Designing a minibinder against a SPOR domain

The surface this binder covers belongs to a SPOR domain-containing protein from Weeksellaceae. It spans several strands, their neighbouring loops and parts of helices, mixing hydrophobic side chains with positively charged ones. The binder is a 67-residue design with two helices. All structures and outcomes here are computed, with each verdict drawn from a predicted interface and none from measurement.

Target sequence: MKKTEKSDYTASSNTTNSNKNLSNAEICRKNPRILGYKIQLVIVKSKAEADEVAQYFRRRFPYIKVQLDASLRPNYKVLAGSYFTKEAAASDLRNIRGYFKSAIPVKYMIFCTDAL

Starting binder sequence: QSLQEAIDELRSDIRYFREDIRWYRRHLRKPGGASPEDRAAFREEIARYREAIASYKKLIAILEAAQ

Predicted starting complex, target first:
């Protein structure tokens, strides 16, 4: 009768593999850009603010790549990391939320090899 | 990227956020659906997604006014 929502939780977000049982490296050779996830840190109202946030983030998480998305100019999305699934982002997200309380995973076109 | 493409992308993101909220709410409503510890975490995730939706709706309104 003991039921853990963690198992329900983790089972729901797997990346669909169109070529059955391909490794992630094989997927990336065939698909250099895929729809995956990034962690959205904030949306800010200027390039200057975005640059400040990116610098702040890089000081604390030097191993996680930061990207600025200018598609909503003058607003900028500040994005971190590249992940195949939300589950792959979970450990980084937990740590990042120590500094960015409202951070969330968002769907995003990523370089496939950045998520390996 | 055009303004309309940006608006469409924000709307698509809101749909994904709403799907996640529905998933968490189902597990909060079902008897035996989530442990007490996980119920607190699920409510926090719902709050985060609601905050994101509110922020995205503001951005969409700004972009629509600019068209």
């Amino acid at each position: 009768m003991k039921k853990t929502e963690k198992s329900d939780y983790t089972a729901s977000s797997n990346t669909t593999n169109s070529n059955k049982n391909l490794s992630n490296a094989e997927i990336c050779r065939k698909n250099p850009r895929i729809l995956g996830y990034k962690i959205q840190l904030v949306i800010v109202k200027s390039k200057a603010e975005a640059d400040e946030v990116a610098q702040y983030f890089r000081r604390r998480f030097p191993y996680i790549k930061v990207q600025l998305d200018a598609s909503l100019r003058p607003n900028y999305k500040v994005l971190a990391g590249s992940y195949f699934t939300k589950e792959a982002a979970a450990s980084d997200l937990r740590n990042i939320r120590g500094y960015f309380k409202s951070a969330i995973p968002v769907k995003y076109m990523i370089f496939c090899t950045d998520a390996l | 990227q055009s303004l309309q493409e940006a608006i469409d992308e924000l709307r698509s993101d809101i749909r994904y956020f709403r799907e996640d909220i529905r998933w968490y709410r189902r597990h909060l409503r079902k008897p035996g659906g989530a442990s007490p510890e996980d119920r607190a975490a699920f409510r926090e995730e719902i709050a985060r997604y609601r905050e994101a939706i509110a922020s995205y709706k503001k951005l969409i309104a700004i972009l629509e006014a600019a068209q």

Each trial makes substitutions in the incumbent, the best design so far, and is compared with it.

What happens when A6V and E51F are made together?

Result: The predicted effect is negative, and the starting design stays. Binder Ala6 originally grazes target Ser71 and Leu72, while binder Glu51 hydrogen-bonds to target Ser102. The variant has no reliable pose, and neither substitution can be blamed alone.

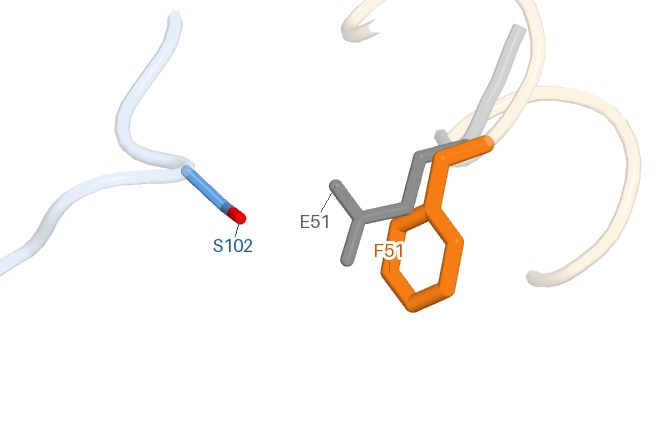
E51F overlaid on the earlier pose near Ser102, with the old side chain gray, the new one orange and target residues blue. Throughout, dashed lines are the polar contacts of just the one model drawn; the text counts only contacts that most of the models share.

How does the design respond to F17W with D20G?

Result: The modelled interaction gets much weaker, so the pair is dropped. In the first helix, binder Phe17 rests on target Ile104 and Val106, and binder Asp20 forms a salt bridge with target Lys86. Tryptophan may crowd the strand, while glycine removes the charge and can loosen a helix.

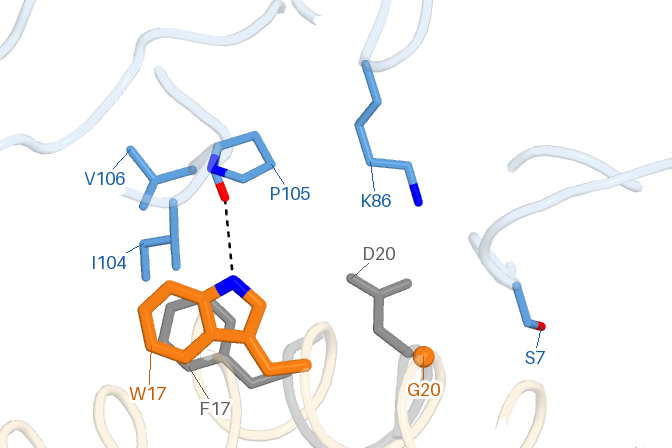
F17W and D20G with target Lys86, Ile104, Pro105 and Val106.

What does L63R do, near the end of the second helix?

Result: It is predicted to diminish binding sharply and is set aside. Binder Leu63 only brushes target Leu72, and the arginine variant cannot be placed with confidence. So light a contact does not explain the loss.

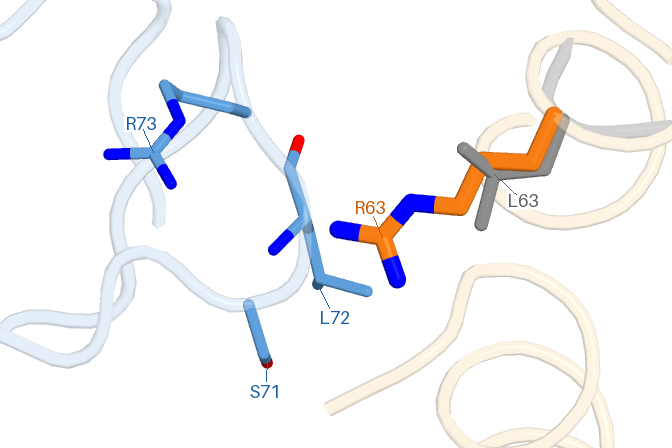
L63R overlaid on the earlier pose, with target Ser71, Leu72 and Arg73.

Does D38E, early in the second helix, make a difference?

Result: This substitution is expected to help, and it joins the incumbent. Neither aspartate nor glutamate at binder position 38 makes a steady target contact, but the pose shifts. Glutamate generally suits helices better, which might contribute, though the contacts leave the gain unexplained.

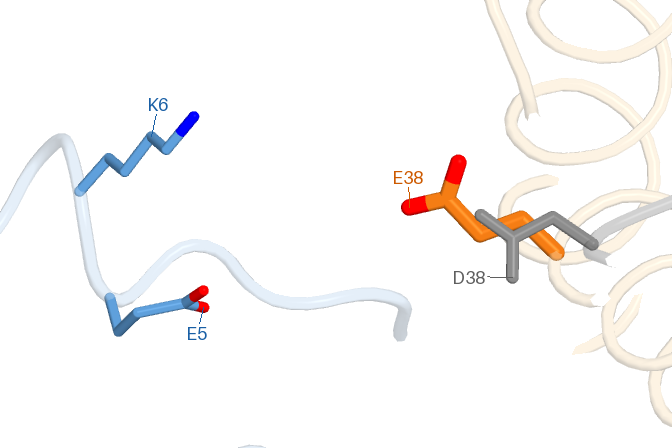
D38E with target Glu5 and Lys6.

What about E51F by itself?

Result: Predicted binding is about the same, and Glu51 is kept. The binder trades a hydrogen bond with target Ser102 for a glancing phenylalanine contact, suggesting that this bond contributes little.

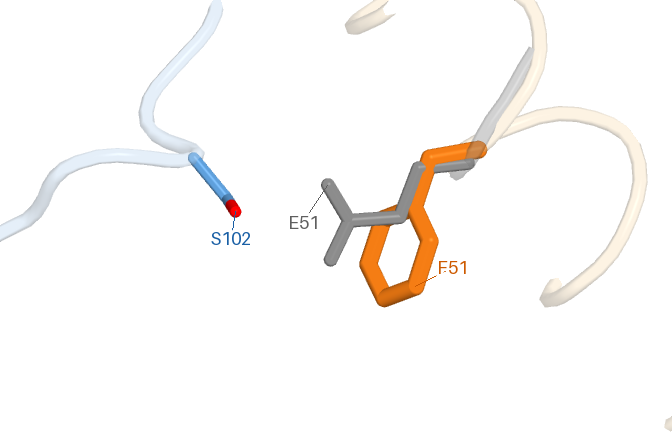
E51F with target Ser102.

What follows from combining E19K and E45M?

Result: The variant is expected to be a far weaker binder and is discarded. Binder Glu19 has no steady target partner, but binder Glu45 forms a salt bridge with target Arg97, which methionine cannot reproduce. Both substitutions also make the binder more positive against a basic surface. Either could lie behind the uncertain pose.

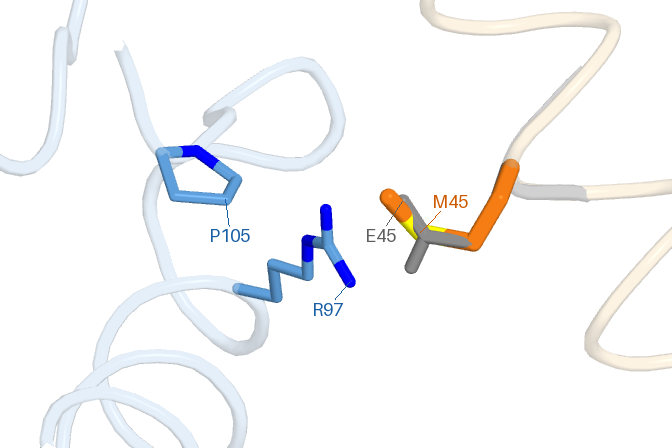
E45M overlaid on the earlier pose, with target Arg97 and Pro105.

What is the effect of Y49F, in the middle of the second helix?

Result: The predicted effect is strongly negative, and tyrosine stays. Binder Tyr49 lies against target Ile104. Phenylalanine keeps the ring yet yields no dependable pose, which points to a role for the hydroxyl group.

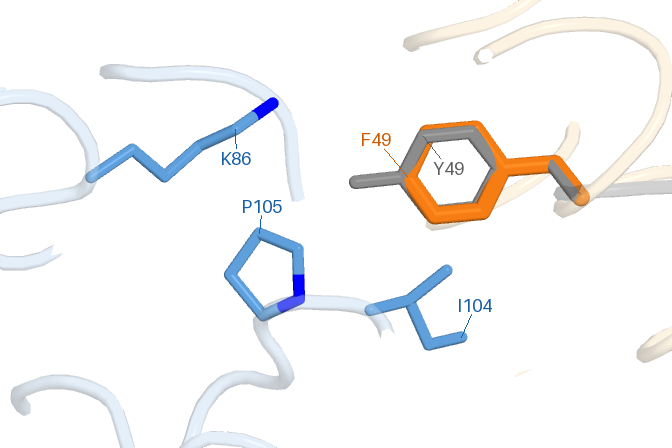
Y49F overlaid on the earlier pose, with target Lys86, Ile104 and Pro105.

How does the binder fare with E45Q?

Result: It is expected to hurt badly, so the incumbent stands. Glutamine has nearly the shape of binder Glu45 but lacks the charge for a salt bridge with target Arg97. Methionine is also neutral, so both trials at this position fit a need for negative charge, perhaps partly to offset binder Arg48, which lies close to Arg97.

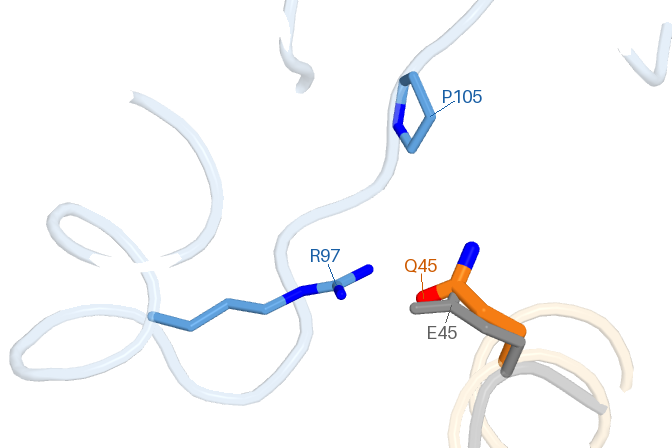
E45Q overlaid on the earlier pose, with target Arg97 and Pro105.

What comes of F17Y together with Y24F?

Result: The modelled interaction weakens greatly, and neither is retained. One substitution adds a hydroxyl where binder Phe17 meets hydrophobic target Ile104 and Val106. The other removes one from binder Tyr24, at the fringe of target Lys86. The site may dislike anything bulkier than phenylalanine, but both tyrosine and tryptophan come with a second substitution.

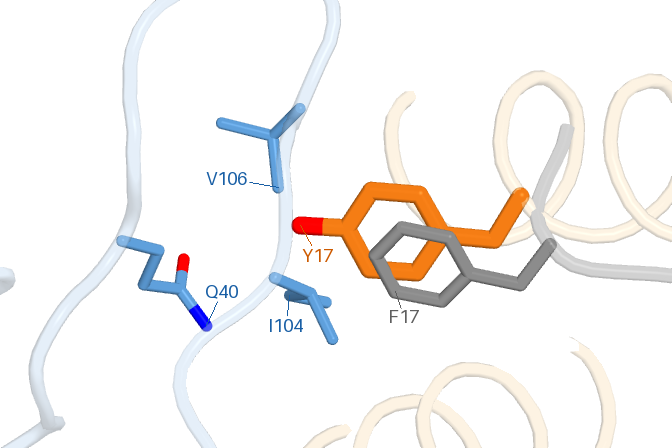
F17Y with target Gln40, Ile104 and Val106.

What if Y16W is paired with L59K?

Result: The pair is predicted to diminish binding severely and is left behind. Binder Tyr16 leans on target Lys107, and binder Leu59 on target Ile43. A larger ring might fit poorly at the former, and a charge is an awkward partner for isoleucine. Without a trustworthy pose, these explanations remain tentative.

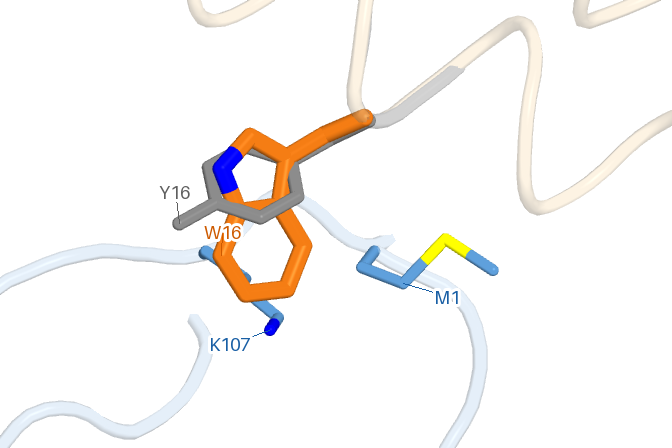
Y16W overlaid on the earlier pose, with target Met1 and Lys107.

How does Y49L compare with the incumbent?

Result: A much weaker binder is expected, so Tyr49 remains. Leucine could in principle offer target Ile104 a hydrophobic partner, yet no convincing pose emerges. As with phenylalanine, hydrophobicity alone seems insufficient.

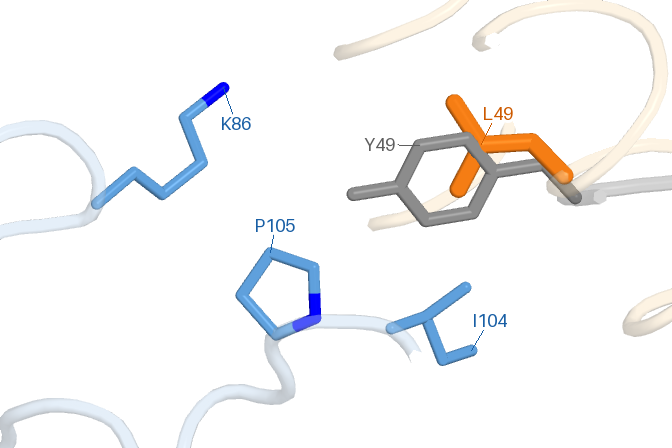
Y49L with target Lys86, Ile104 and Pro105.

What does L63R do in a binder carrying Glu38?

Result: Here it is predicted to boost binding greatly, and it enters the incumbent. Where leucine only skims target Leu72, binder Arg63 hydrogen-bonds to that residue's backbone and to target Asn75. A long side chain rich in hydrogen-bond donors suits a loop with exposed acceptors. The earlier L63R variant differs only at position 38, so the pose shift accompanying D38E may bring this loop within reach.

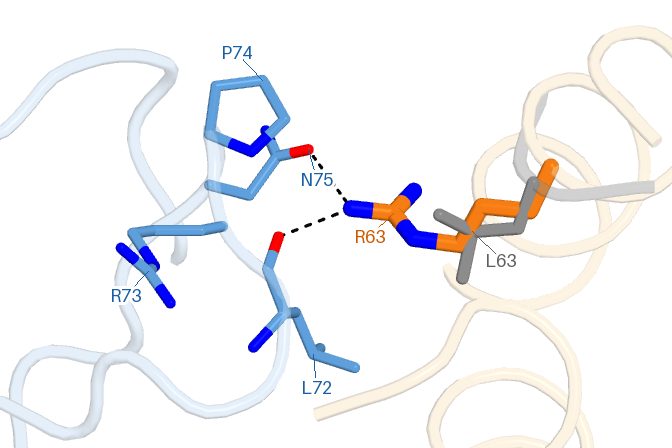
L63R with target Leu72, Arg73, Pro74 and Asn75.

With Arg63 in place, what does Y49F do?

Result: The modelled interaction again becomes far weaker, and the substitution is rejected. In this incumbent, binder Tyr49 both contacts target Ile104 and hydrogen-bonds to the backbone of target Pro105. Neither phenylalanine nor leucine can supply that bond, a plausible common reason for the losses at this position.

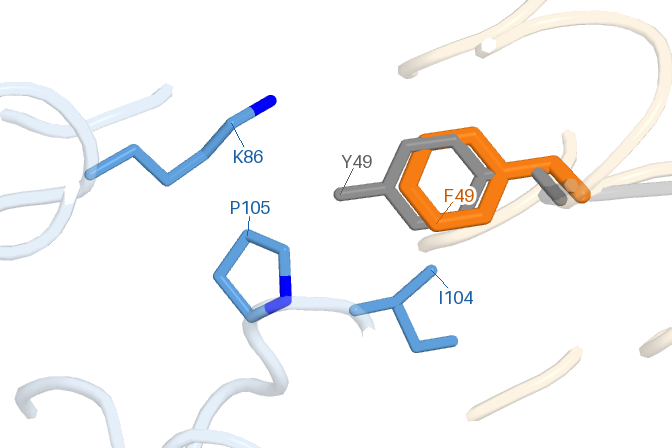
Y49F overlaid on the earlier pose, with target Lys86, Ile104 and Pro105.

What happens with A6V and L10A, a turn apart on the first helix?

Result: The predicted effect is positive, and both are carried forward. Binder Val6 now sits against target Leu72, which Ala6 only grazes, while Ala10 largely gives up the contact that Leu10 makes with it. Binder Tyr56 also reaches Leu72, and binder Gln1 and Arg63 gain hydrogen bonds to the backbones of target Ser71 and Arg73, respectively. Binder Glu9 loses its hydrogen bond to Ser71 but escapes the like charge of target Asp69. Redistributing the bulk may let the loop settle better, though the credit belongs to the pair.

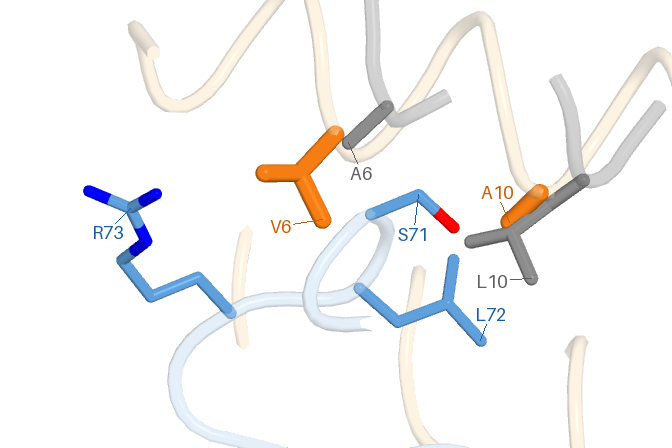
A6V and L10A with target Ser71, Leu72 and Arg73.

Does E51L alter the picture?

Result: The predicted effect is roughly neutral, and the incumbent is unchanged. Binder Glu51 hydrogen-bonds to target Ser102, whereas leucine finds no lasting contact. Like the phenylalanine trial, this suggests that the bond is dispensable.

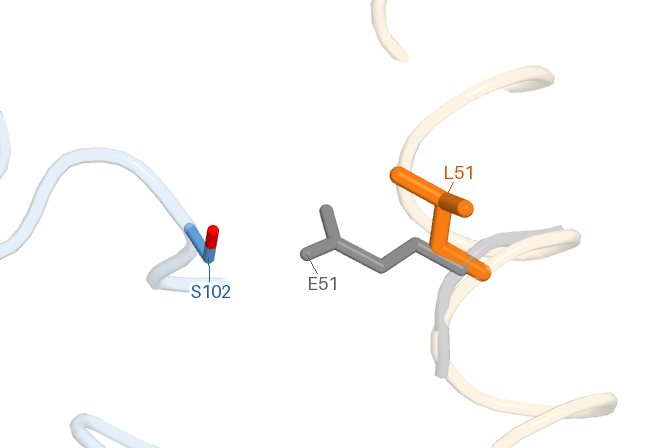
E51L with target Ser102.

What is the outcome of D20T?

Result: The substitution is expected to hurt considerably and is not kept. Threonine is polar but uncharged, so it cannot replace the salt bridge from binder Asp20 to target Lys86, and the pose becomes uncertain. Made alone, this substitution shows the position's sensitivity more clearly than the earlier glycine pairing.

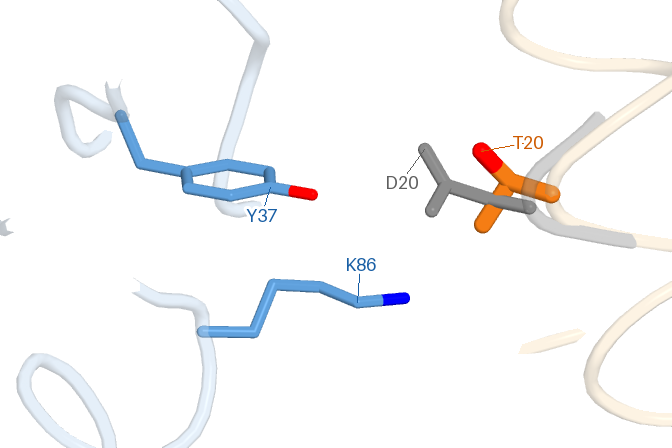
D20T overlaid on the earlier pose, with target Tyr37 and Lys86.

How does A10E play out?

Result: The modelled interaction gets markedly weaker, and alanine stays. Binder Ala10 is just within reach of target Leu72, and the glutamate variant has no secure placement. Since leucine and alanine both serve here in their respective designs, charge beside a hydrophobic residue is a likely problem, though size may also matter with Val6 present.

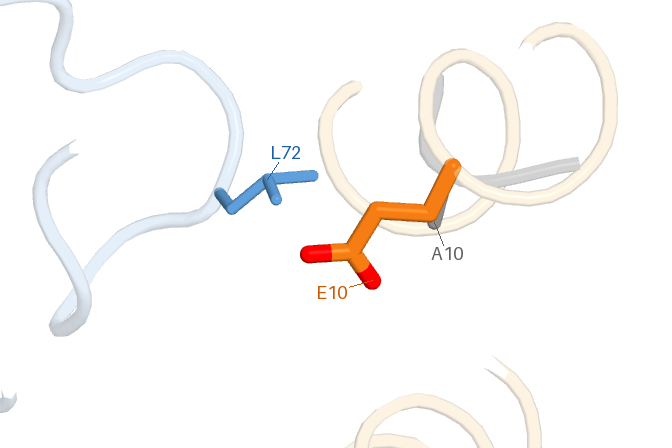
A10E overlaid on the earlier pose, with target Leu72.

What does D20F bring?

Result: It is predicted to diminish binding steeply, leaving the incumbent in place. An aromatic ring can sometimes lie along a lysine, but here no reliable pose replaces the one in which binder Asp20 pairs with target Lys86. Glycine, threonine and phenylalanine differ widely in size and all lack a negative charge, which suggests that the salt bridge is what matters.

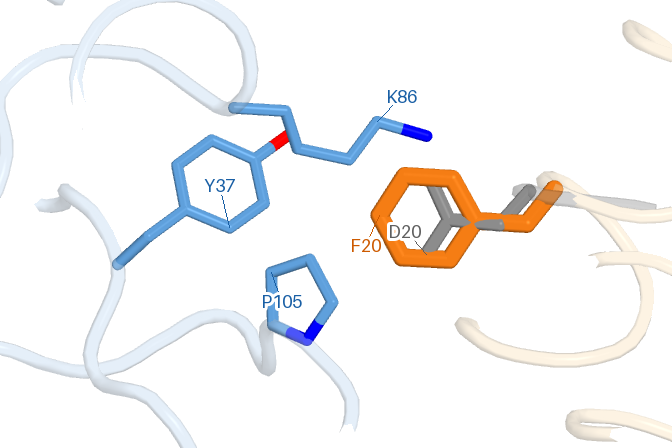
D20F overlaid on the earlier pose, with target Tyr37, Lys86 and Pro105.

The best design overall carries A6V, L10A, D38E and L63R. It has a confidently predicted interface and is expected to be a far stronger binder than the starting design.

Final binder sequence: QSLQEVIDEARSDIRYFREDIRWYRRHLRKPGGASPEERAAFREEIARYREAIASYKKLIAIREAAQ

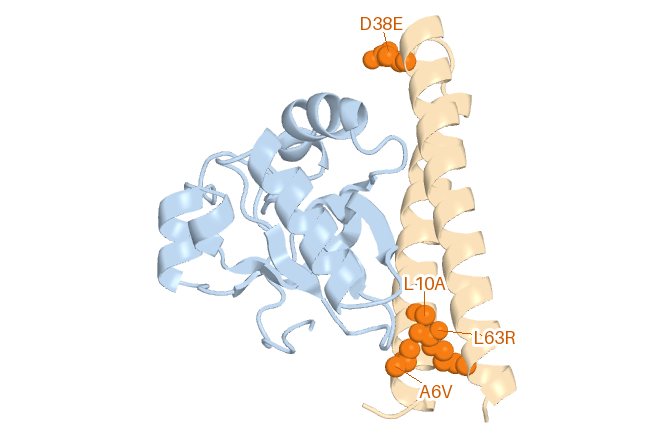
The whole final complex, with the target pale blue, the binder pale orange and side chains that differ from the start as orange spheres.

What does this target want from a binder?

The predictions favor acidic side chains opposite its basic ones: binder Asp20 facing target Lys86, and binder Glu45 facing target Arg97. Binder Asp13 pairs similarly with target Lys77, though it is never varied. On the strand from target Ile104 to Lys107, they favor tyrosine at binder position 49, offering both a ring and a backbone hydrogen bond. Binder Phe17 and Tyr16 cover the same strand, and binder Tyr56 and Leu59 cover target Ile43, but the evidence for these comes only from paired substitutions or modelled contacts.

Around target Leu72, the models prefer binder Val6 together with a small Ala10, plus Arg63 to hydrogen-bond with the loop. That arginine is favored only in designs with Glu38, so a substitution deserves another look when the pose changes. Binder position 51 appears tolerant. The predictions argue against removing the charge at binder positions 20 or 45, losing the hydroxyl at 49, or placing glutamate at 10.